# Designing a nanobody against a bacterial Rieske domain protein

The target is a bacterial Rieske domain-containing protein, and the sequence used here may be one domain of it. The binding site combines several strands with loops that present small residues, an aspartate and a proline–tyrosine pair.

The target sequence is: MKWIKVADGEIPKTDGIRKIKIGGKHVCIIRHGDKLHATSVRCPHAGADLSGGWCEEERLICPYHRHAFSLETGRGDPGQGDYITVYPLEERAGEWFIGMKESWLGSLFKT

The binder is a nanobody of 113 residues, starting as: DVQLVESGGGLVQPGGSLRLSCAASESTFTKYGNAWYRQGPGEQRELVAVIYEGDRTHYADSVKGRFTISRDNAKNMVYLLMSNLRPEDTAVYYCNRAGKGPWGQGTQVTVSS

Backbone model:
């Protein structure tokens, strides 16, 4: 597990979703209520950009066909049979870090 | 290539109304999710409203009951009817396919007395 700092300007200040590039890939950083979440960007159903969606009831909602994914686990709603990746986030001394497994990182980040 | 032209912005007094329009160059632009976003001075761009499959809609809490998104798929148009405008609605408004680029130049809405 490699921990990468998320720039302060890339953290949503109010409820919403920001698409950022970090660890060699695009990631959604999501504020919903008092919590931050990090997810993959591509909806597995029709390839929609989930950064254009919204959150309801602790779910990330895809803006094309309203597919929904748990912000906690990334699992799609019953009947969808799909999932997205959820990345761990940690606050360290007022700064935010995203956790990425080597399998999520490009080979250029392995030393 | 999709060309997006936002229009209908302007200066309006508090309590006033405006109707924003988004014209797209491709007939498939309105097929999926379409959205309006706004960005106030020094702020991050935020989602305002989405119209998606079956013309179902979603609104940010700050605009519920005051704004209405609609579209005309035959004309390749998306609209935002804004009512009971408040100073905090002052922003540049952008239309897009729900988060996908490219972004247009937007249309300025200013709510001031």
């Amino acid at each position: 597990m490699k921990w990468i700092k998320v720039a302060d300007g890339e953290i949503p200040k109010t409820d919403g979703i920001r698409k950022i590039k970090i660890g060699g890939k695009h990631v959604c950083i999501i504020r919903h209520g008092d919590k931050l979440h990090a997810t993959s960007v591509r909806c597995p159903h029709a390839g929609a950009d989930l950064s254009g969606g919204w959150c309801e009831e602790e779910r990330l909602i895809c803006p094309y066909h309203r597919h929904a994914f748990s912000l906690e686990t990334g699992r799609g709603d019953p009947g969808q049979g799909d999932y997205i990746t959820v990345y761990p986030l940690e606050e360290r001394a007022g700064e935010w870090f995203i956790g990425m497994k080597e399998s999520w990182l490009g080979s250029l980040f392995k030393t | 290539d999709v060309q997006l032209v936002e229009s209908g912005g302007g200066l309006v007094q508090p309590g006033g109304s405006l109707r924003l329009s988004c014209a797209a160059s491709e007939s498939t632009f309105t097929k999926y999710g379409n959205a309006w976003y706004r960005q106030g001075p020094g702020e991050q761009r935020e989602l305002v409203a989405v119209i998606y499959e079956g013309d179902r809609t979603h609104y940010a809490d700050s605009v519920k009951g005051r704004f209405t998104i609609s579209r005309d798929n035959a004309k390749n148009m998306v609209y935002l009817l804004m009512s009971n405008l408040r100073p905090e609605d002052t922003a540049v408004y952008y239309c897009n396919r729900a988060g996908k680029g490219p972004w247009g130049q937007g249309t300025q809405v200013t709510v001031s007395s």

Numbering runs sequentially along each chain and follows no antibody scheme. All structures and effects below are computed predictions, plausible but unverified by measurement.

At the start, binder Y32 in CDR1 lies against target Y64 and H65. In CDR2, V50, Y52 and H58 gather around target W54, while in CDR3, A98 meets target G52 and P63, and K100 meets target D49. Framework residue Q44 adds hydrogen bonds to the target backbone. Each trial mutates the working design, the best so far, and is compared with it.

1. What does G99S do in CDR3? It is expected to reduce affinity. The binder's glycine only grazes target D49, S51 and G52, and with serine the binder cannot be placed reliably. These sparse contacts do not explain the loss, and G99 stays.

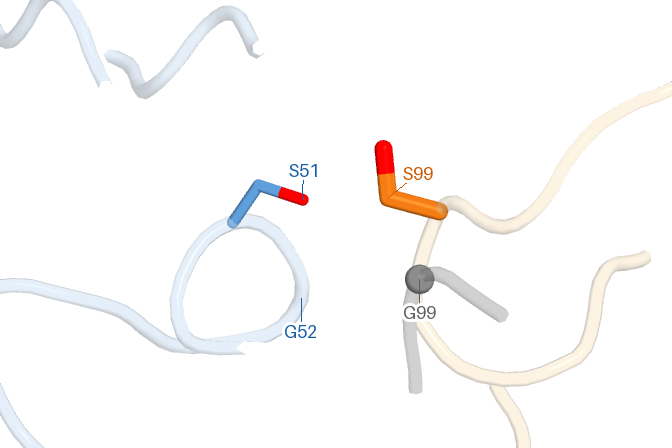
G99S near target S51 and G52, with the old residue in gray, the new side chain in orange and target residues in blue. These views use one predicted model apiece and draw its polar contacts as dashes; the discussion ignores those that don't recur across predictions.

2. How does K100P fare next door? It is predicted to be very damaging. Binder K100 rests against target D49, whereas the proline variant has no dependable binding position. Proline removes a positive charge near an acidic residue and restricts the loop backbone, and either could contribute. The working design keeps lysine.

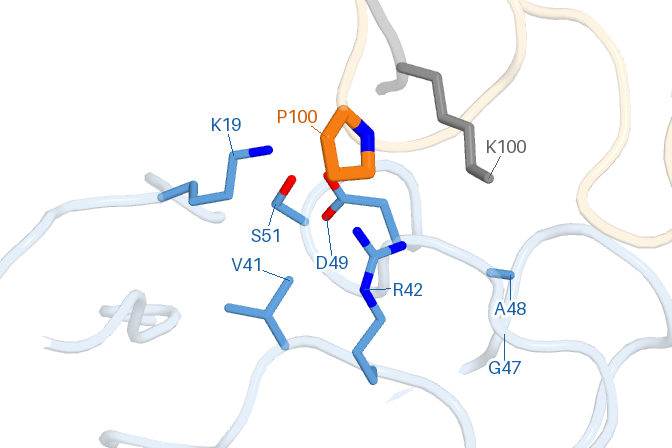
K100P laid onto the earlier design's pose, near target residues including G47, A48 and D49.

3. What happens with E53Y/H58W in CDR2? The pair is expected to reduce affinity sharply and is dropped. Binder E53 makes a backbone-to-backbone hydrogen bond with target Y64 and touches H65, while binder H58 both contacts and hydrogen-bonds to target W54. The variant's placement is uncertain. The larger rings may crowd this surface, but neither mutation can be blamed individually.

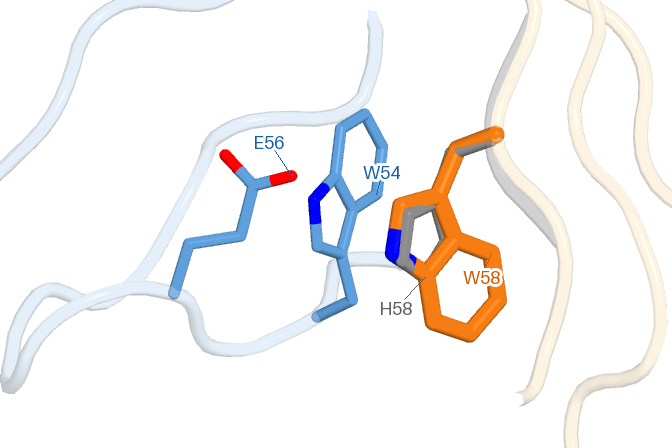
H58W laid onto the earlier design's pose, beside target W54 and E56.

4. What is the effect of G99H? The predicted damage is large, so glycine remains. Its faint contacts with target D49, S51 and G52 give way to a poorly defined complex. A plausible reading is that an imidazole ring needs more room than this target loop allows.

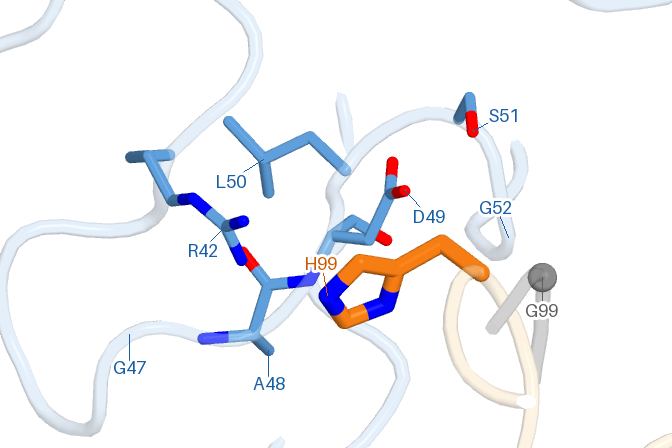
G99H laid onto the earlier design's pose, with target R42 and the stretch from G47 to G52.

5. And G99L? This mutation is expected to reduce affinity greatly and is set aside. Where glycine skims target D49, S51 and G52, leucine yields no convincing arrangement. Its bulky, nonpolar end may fit badly beside an aspartate and exposed backbone groups.

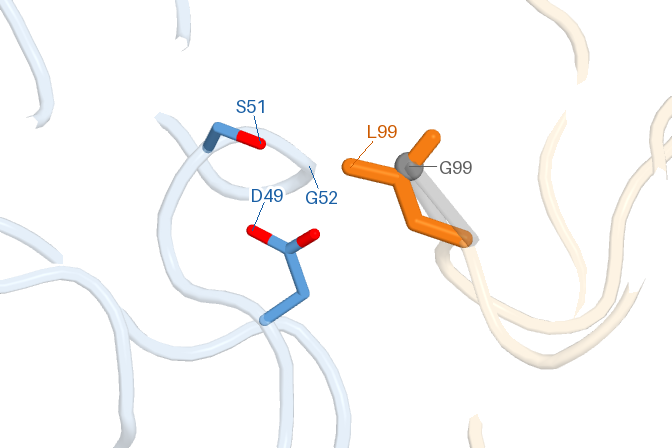
G99L beside target D49, S51 and G52.

6. What comes of G33A/A98G, which adds a methyl group in CDR1 and removes one in CDR3? The combination is predicted to be highly damaging and is not kept. Binder G33 lies just within reach of target P63 and Y64, and binder A98 sits against target G52 and P63. The variant has no trustworthy pose. Losing the A98 methyl could cost a close fit, though the two effects cannot be separated.

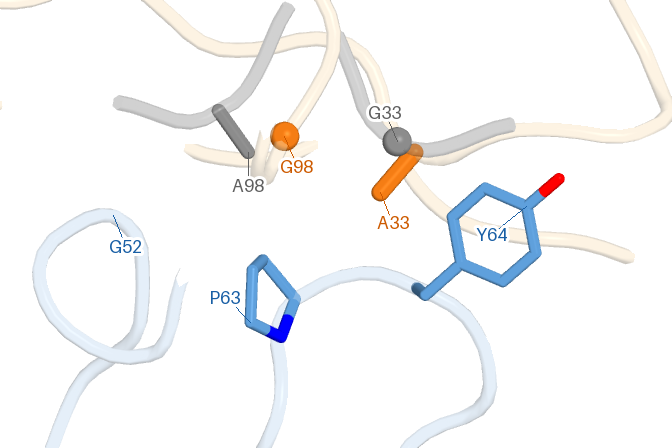
G33A and A98G with target G52, P63 and Y64.

7. How does the binder respond to Y32F? The mutation is predicted to be tolerated, leaving affinity about the same. Tyrosine contacts target Y64 and H65, and phenylalanine retains the Y64 contact, suggesting that the hydroxyl contributes little in this pose. With no clear gain, the working design keeps Y32.

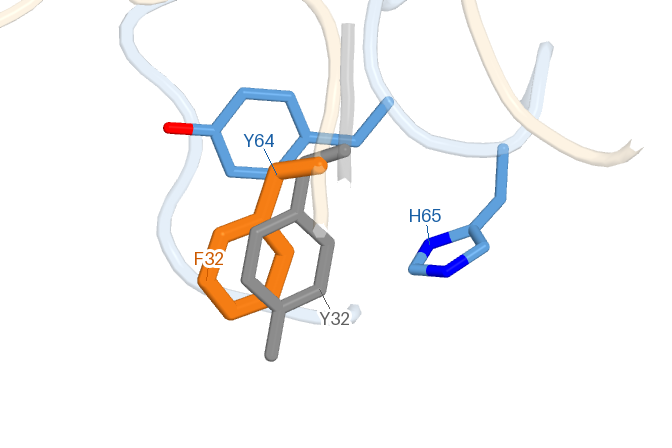
Y32F next to target Y64 and H65.

8. What does G33P do in CDR1? It is expected to enhance affinity and enters the working design. Glycine only brushes target P63 and Y64, but proline settles against Y64, and the binder shifts. Framework Y37 now touches target G52 and hydrogen-bonds to its backbone, while binder Q44 trades a backbone hydrogen bond at target I11 for one at K19. Binder Y32 loses its packing against target Y64 and H65. Proline's ring suits an aromatic neighbor and may steady the loop, although the benefit could come from the wider rearrangement.

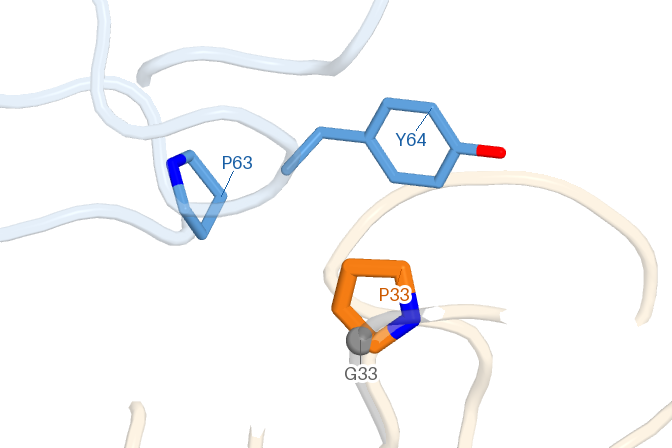
G33P near target P63 and Y64, with the old binder laid onto the new pose.

9. In this shifted pose, how does G99Y fare? It is predicted to be severely damaging. Binder G99 now makes a backbone-to-backbone hydrogen bond with target D49, and the tyrosine variant cannot be positioned with confidence. With the main chains so close, a large ring probably has too little space. G99 is retained.

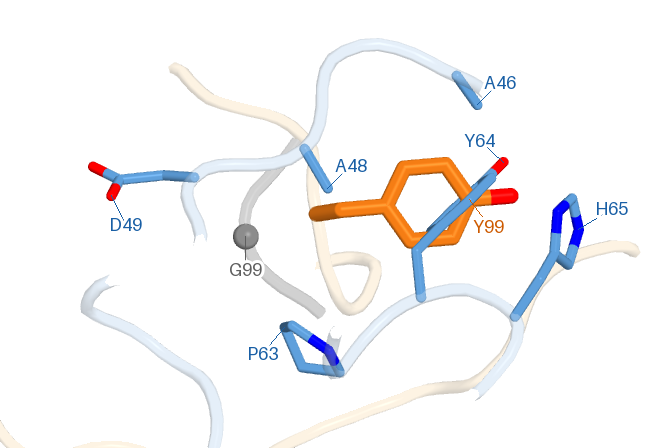
G99Y laid onto the earlier design's pose, among target residues including D49, P63 and Y64.

10. What follows from Y32D/R56K? The pair is predicted to be advantageous, and both mutations are carried forward. At binder position 32, a tyrosine that hardly reaches target Y64 becomes an aspartate that hydrogen-bonds to it. In CDR2, binder R56 presses against the similarly positive target R66; lysine eases that contact here, though the charges remain close. The new bond, reduced crowding or both could account for the gain.

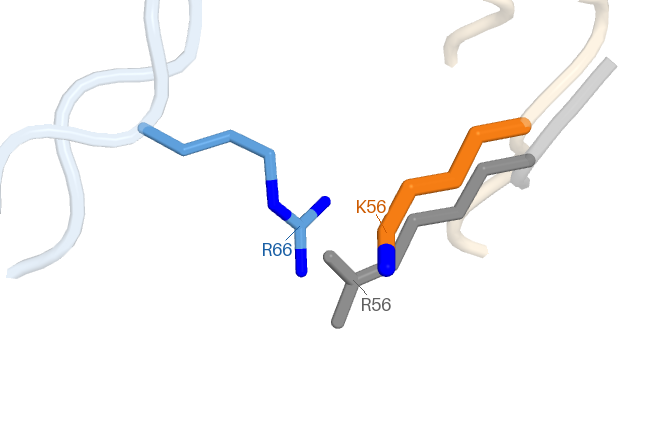
R56K beside target R66.

11. Does R97K in CDR3 change anything? It is predicted to be tolerated, with essentially no change in affinity. Both side chains are positive and make only glancing contact with target Y64, so the swap seems to matter little to the interface. The working design keeps R97.

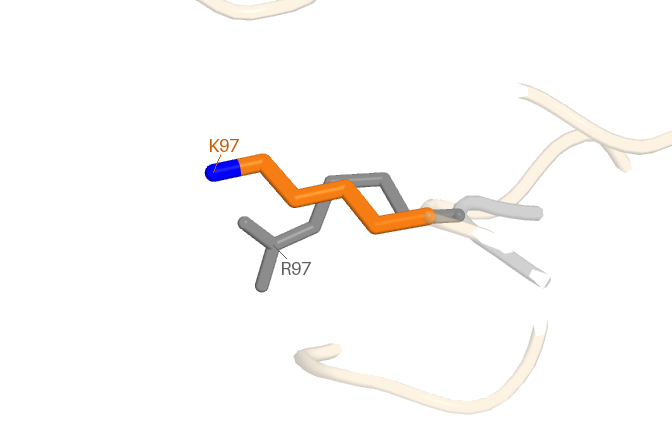
R97K, with no target residue close enough to be drawn.

12. What about Y52R in CDR2? It is expected to reduce affinity substantially and is discarded. Binder Y52 hydrogen-bonds to the backbone of target P63 and lies against P63 and R66. With arginine, no reliable complex emerges. Removing the ring and bringing a positive charge toward target R66 are both likely costs.

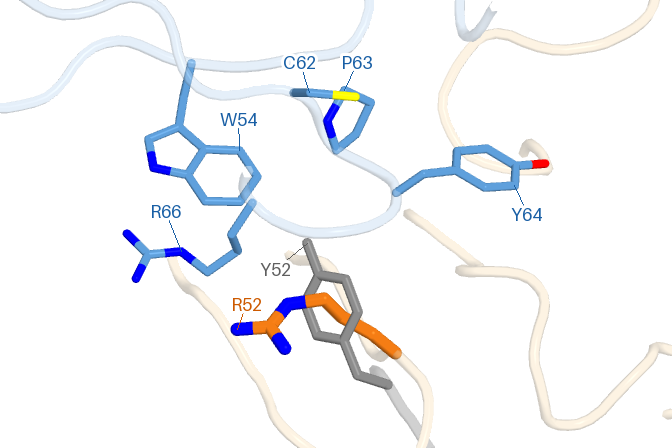
Y52R with target W54, C62, P63, Y64 and R66.

13. How does A98E turn out in CDR3? It is predicted to be strongly damaging, so alanine stays. Binder A98 nestles against target P63 and Y64, while the glutamate variant's position is unresolved. A longer, charged side chain probably suits this close, largely nonpolar contact poorly.

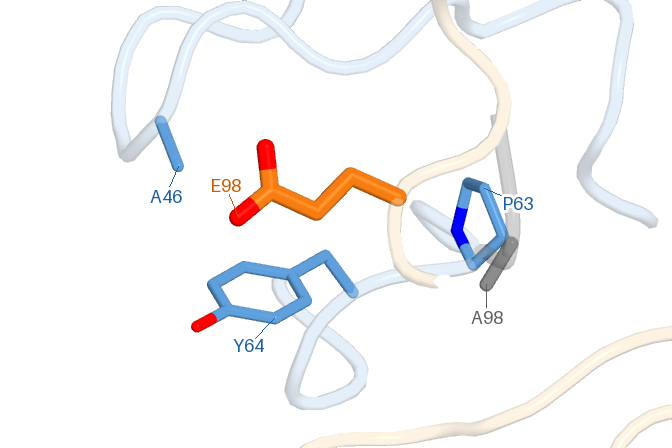
A98E near target A46, P63 and Y64.

14. What is the result of K100W? It is expected to reduce affinity, and lysine is kept. In the working design, K100 hydrogen-bonds to the backbone of target A46 and runs alongside A48 and Y64. Tryptophan covers target A46, G47, A48 and Y64 but loses the hydrogen bond. The broader contact apparently fails to make up for lysine's polar interaction.

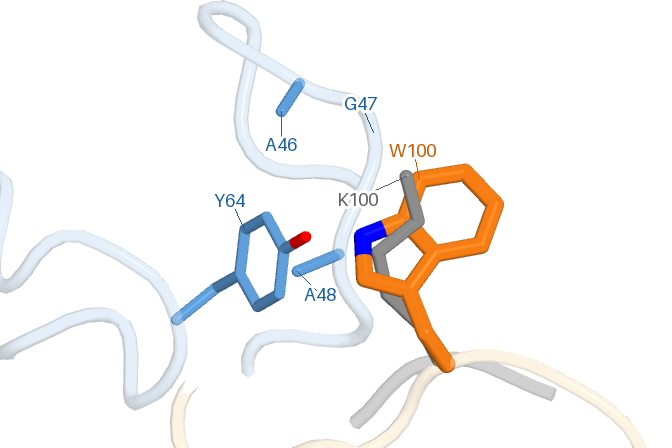
K100W against target A46, G47, A48 and Y64.

15. How does Y52L compare with the working design? It is predicted to be very damaging and is left behind. Leucine cannot reproduce tyrosine's hydrogen bond to the target P63 backbone or its flat face against P63 and R66, and the variant lacks a credible pose. Since both a charged and a nonpolar replacement fare badly, tyrosine's ring, hydroxyl or both appear important.

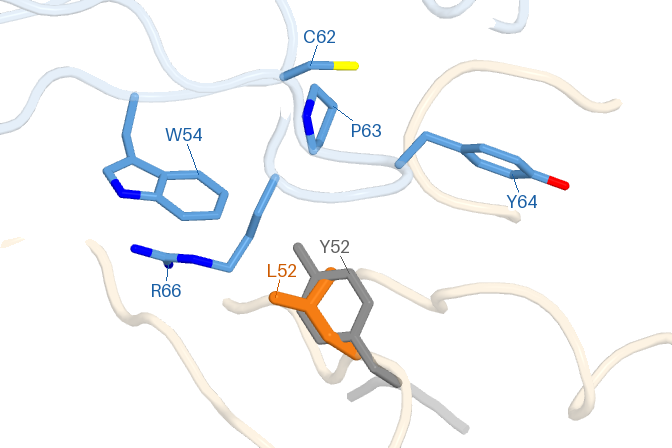
Y52L with target W54, C62, P63, Y64 and R66.

16. What does G99T do? It is expected to enhance affinity and joins the working design. Like glycine, threonine hydrogen-bonds to the backbone of target D49, and it also rests against that residue. Its compact, branched side chain may fill space that larger ones overrun. Serine's predicted loss comes from the starting design, before the pose shifts, so the difference could reflect either threonine's extra methyl or the changed surroundings.

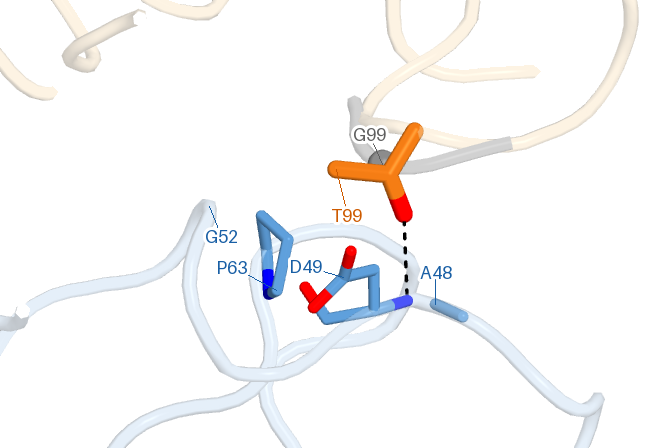
G99T among target A48, D49, G52 and P63.

The best design overall carries Y32D/G33P/R56K/G99T. Together these mutations are expected to enhance affinity greatly over the start, and the interface is modelled with confidence.

Its sequence is: DVQLVESGGGLVQPGGSLRLSCAASESTFTKDPNAWYRQGPGEQRELVAVIYEGDKTHYADSVKGRFTISRDNAKNMVYLLMSNLRPEDTAVYYCNRATKGPWGQGTQVTVSS

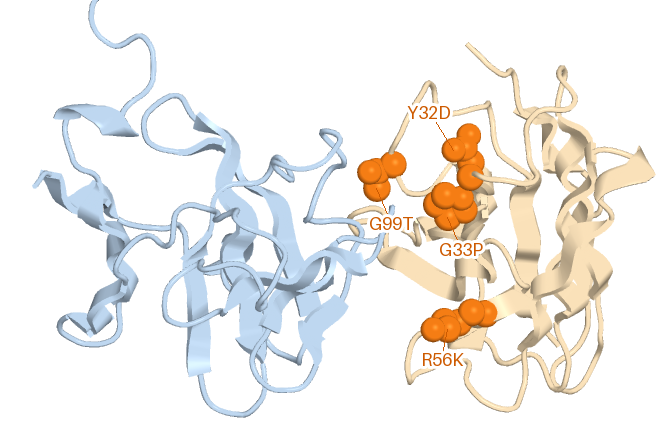
The whole final complex, with the target in pale blue, the binder in pale orange and the side chains that differ from the start as orange spheres.

What does this target want from a binder? The predictions favor a close fit around target P63 and Y64: proline at binder position 33, a small alanine at 98, and tyrosine at 52 to combine ring contact with a hydrogen bond. A hydrogen-bonding aspartate at binder position 32 also appears suitable, although its benefit is seen only together with K56, which still contacts the like-charged target R66 in the final model.

Along the target loop from A46 to G52, the predictions favor hydrogen bonds to the backbone, supplied by the binder's long, positive K100, compact T99 and framework Y37. Binder L47 and H58 cover target W54, and Q44 reaches target R18 and K19, though none of these binder positions is tested alone.

The predictions argue against bulky side chains at binder position 99, glutamate at 98, arginine or leucine at 52, and proline or tryptophan at 100. E53Y/H58W and G33A/A98G are disfavored as pairs. Overall, the favored design adds compact side chains that fit the surface while preserving the polar contacts with this loop.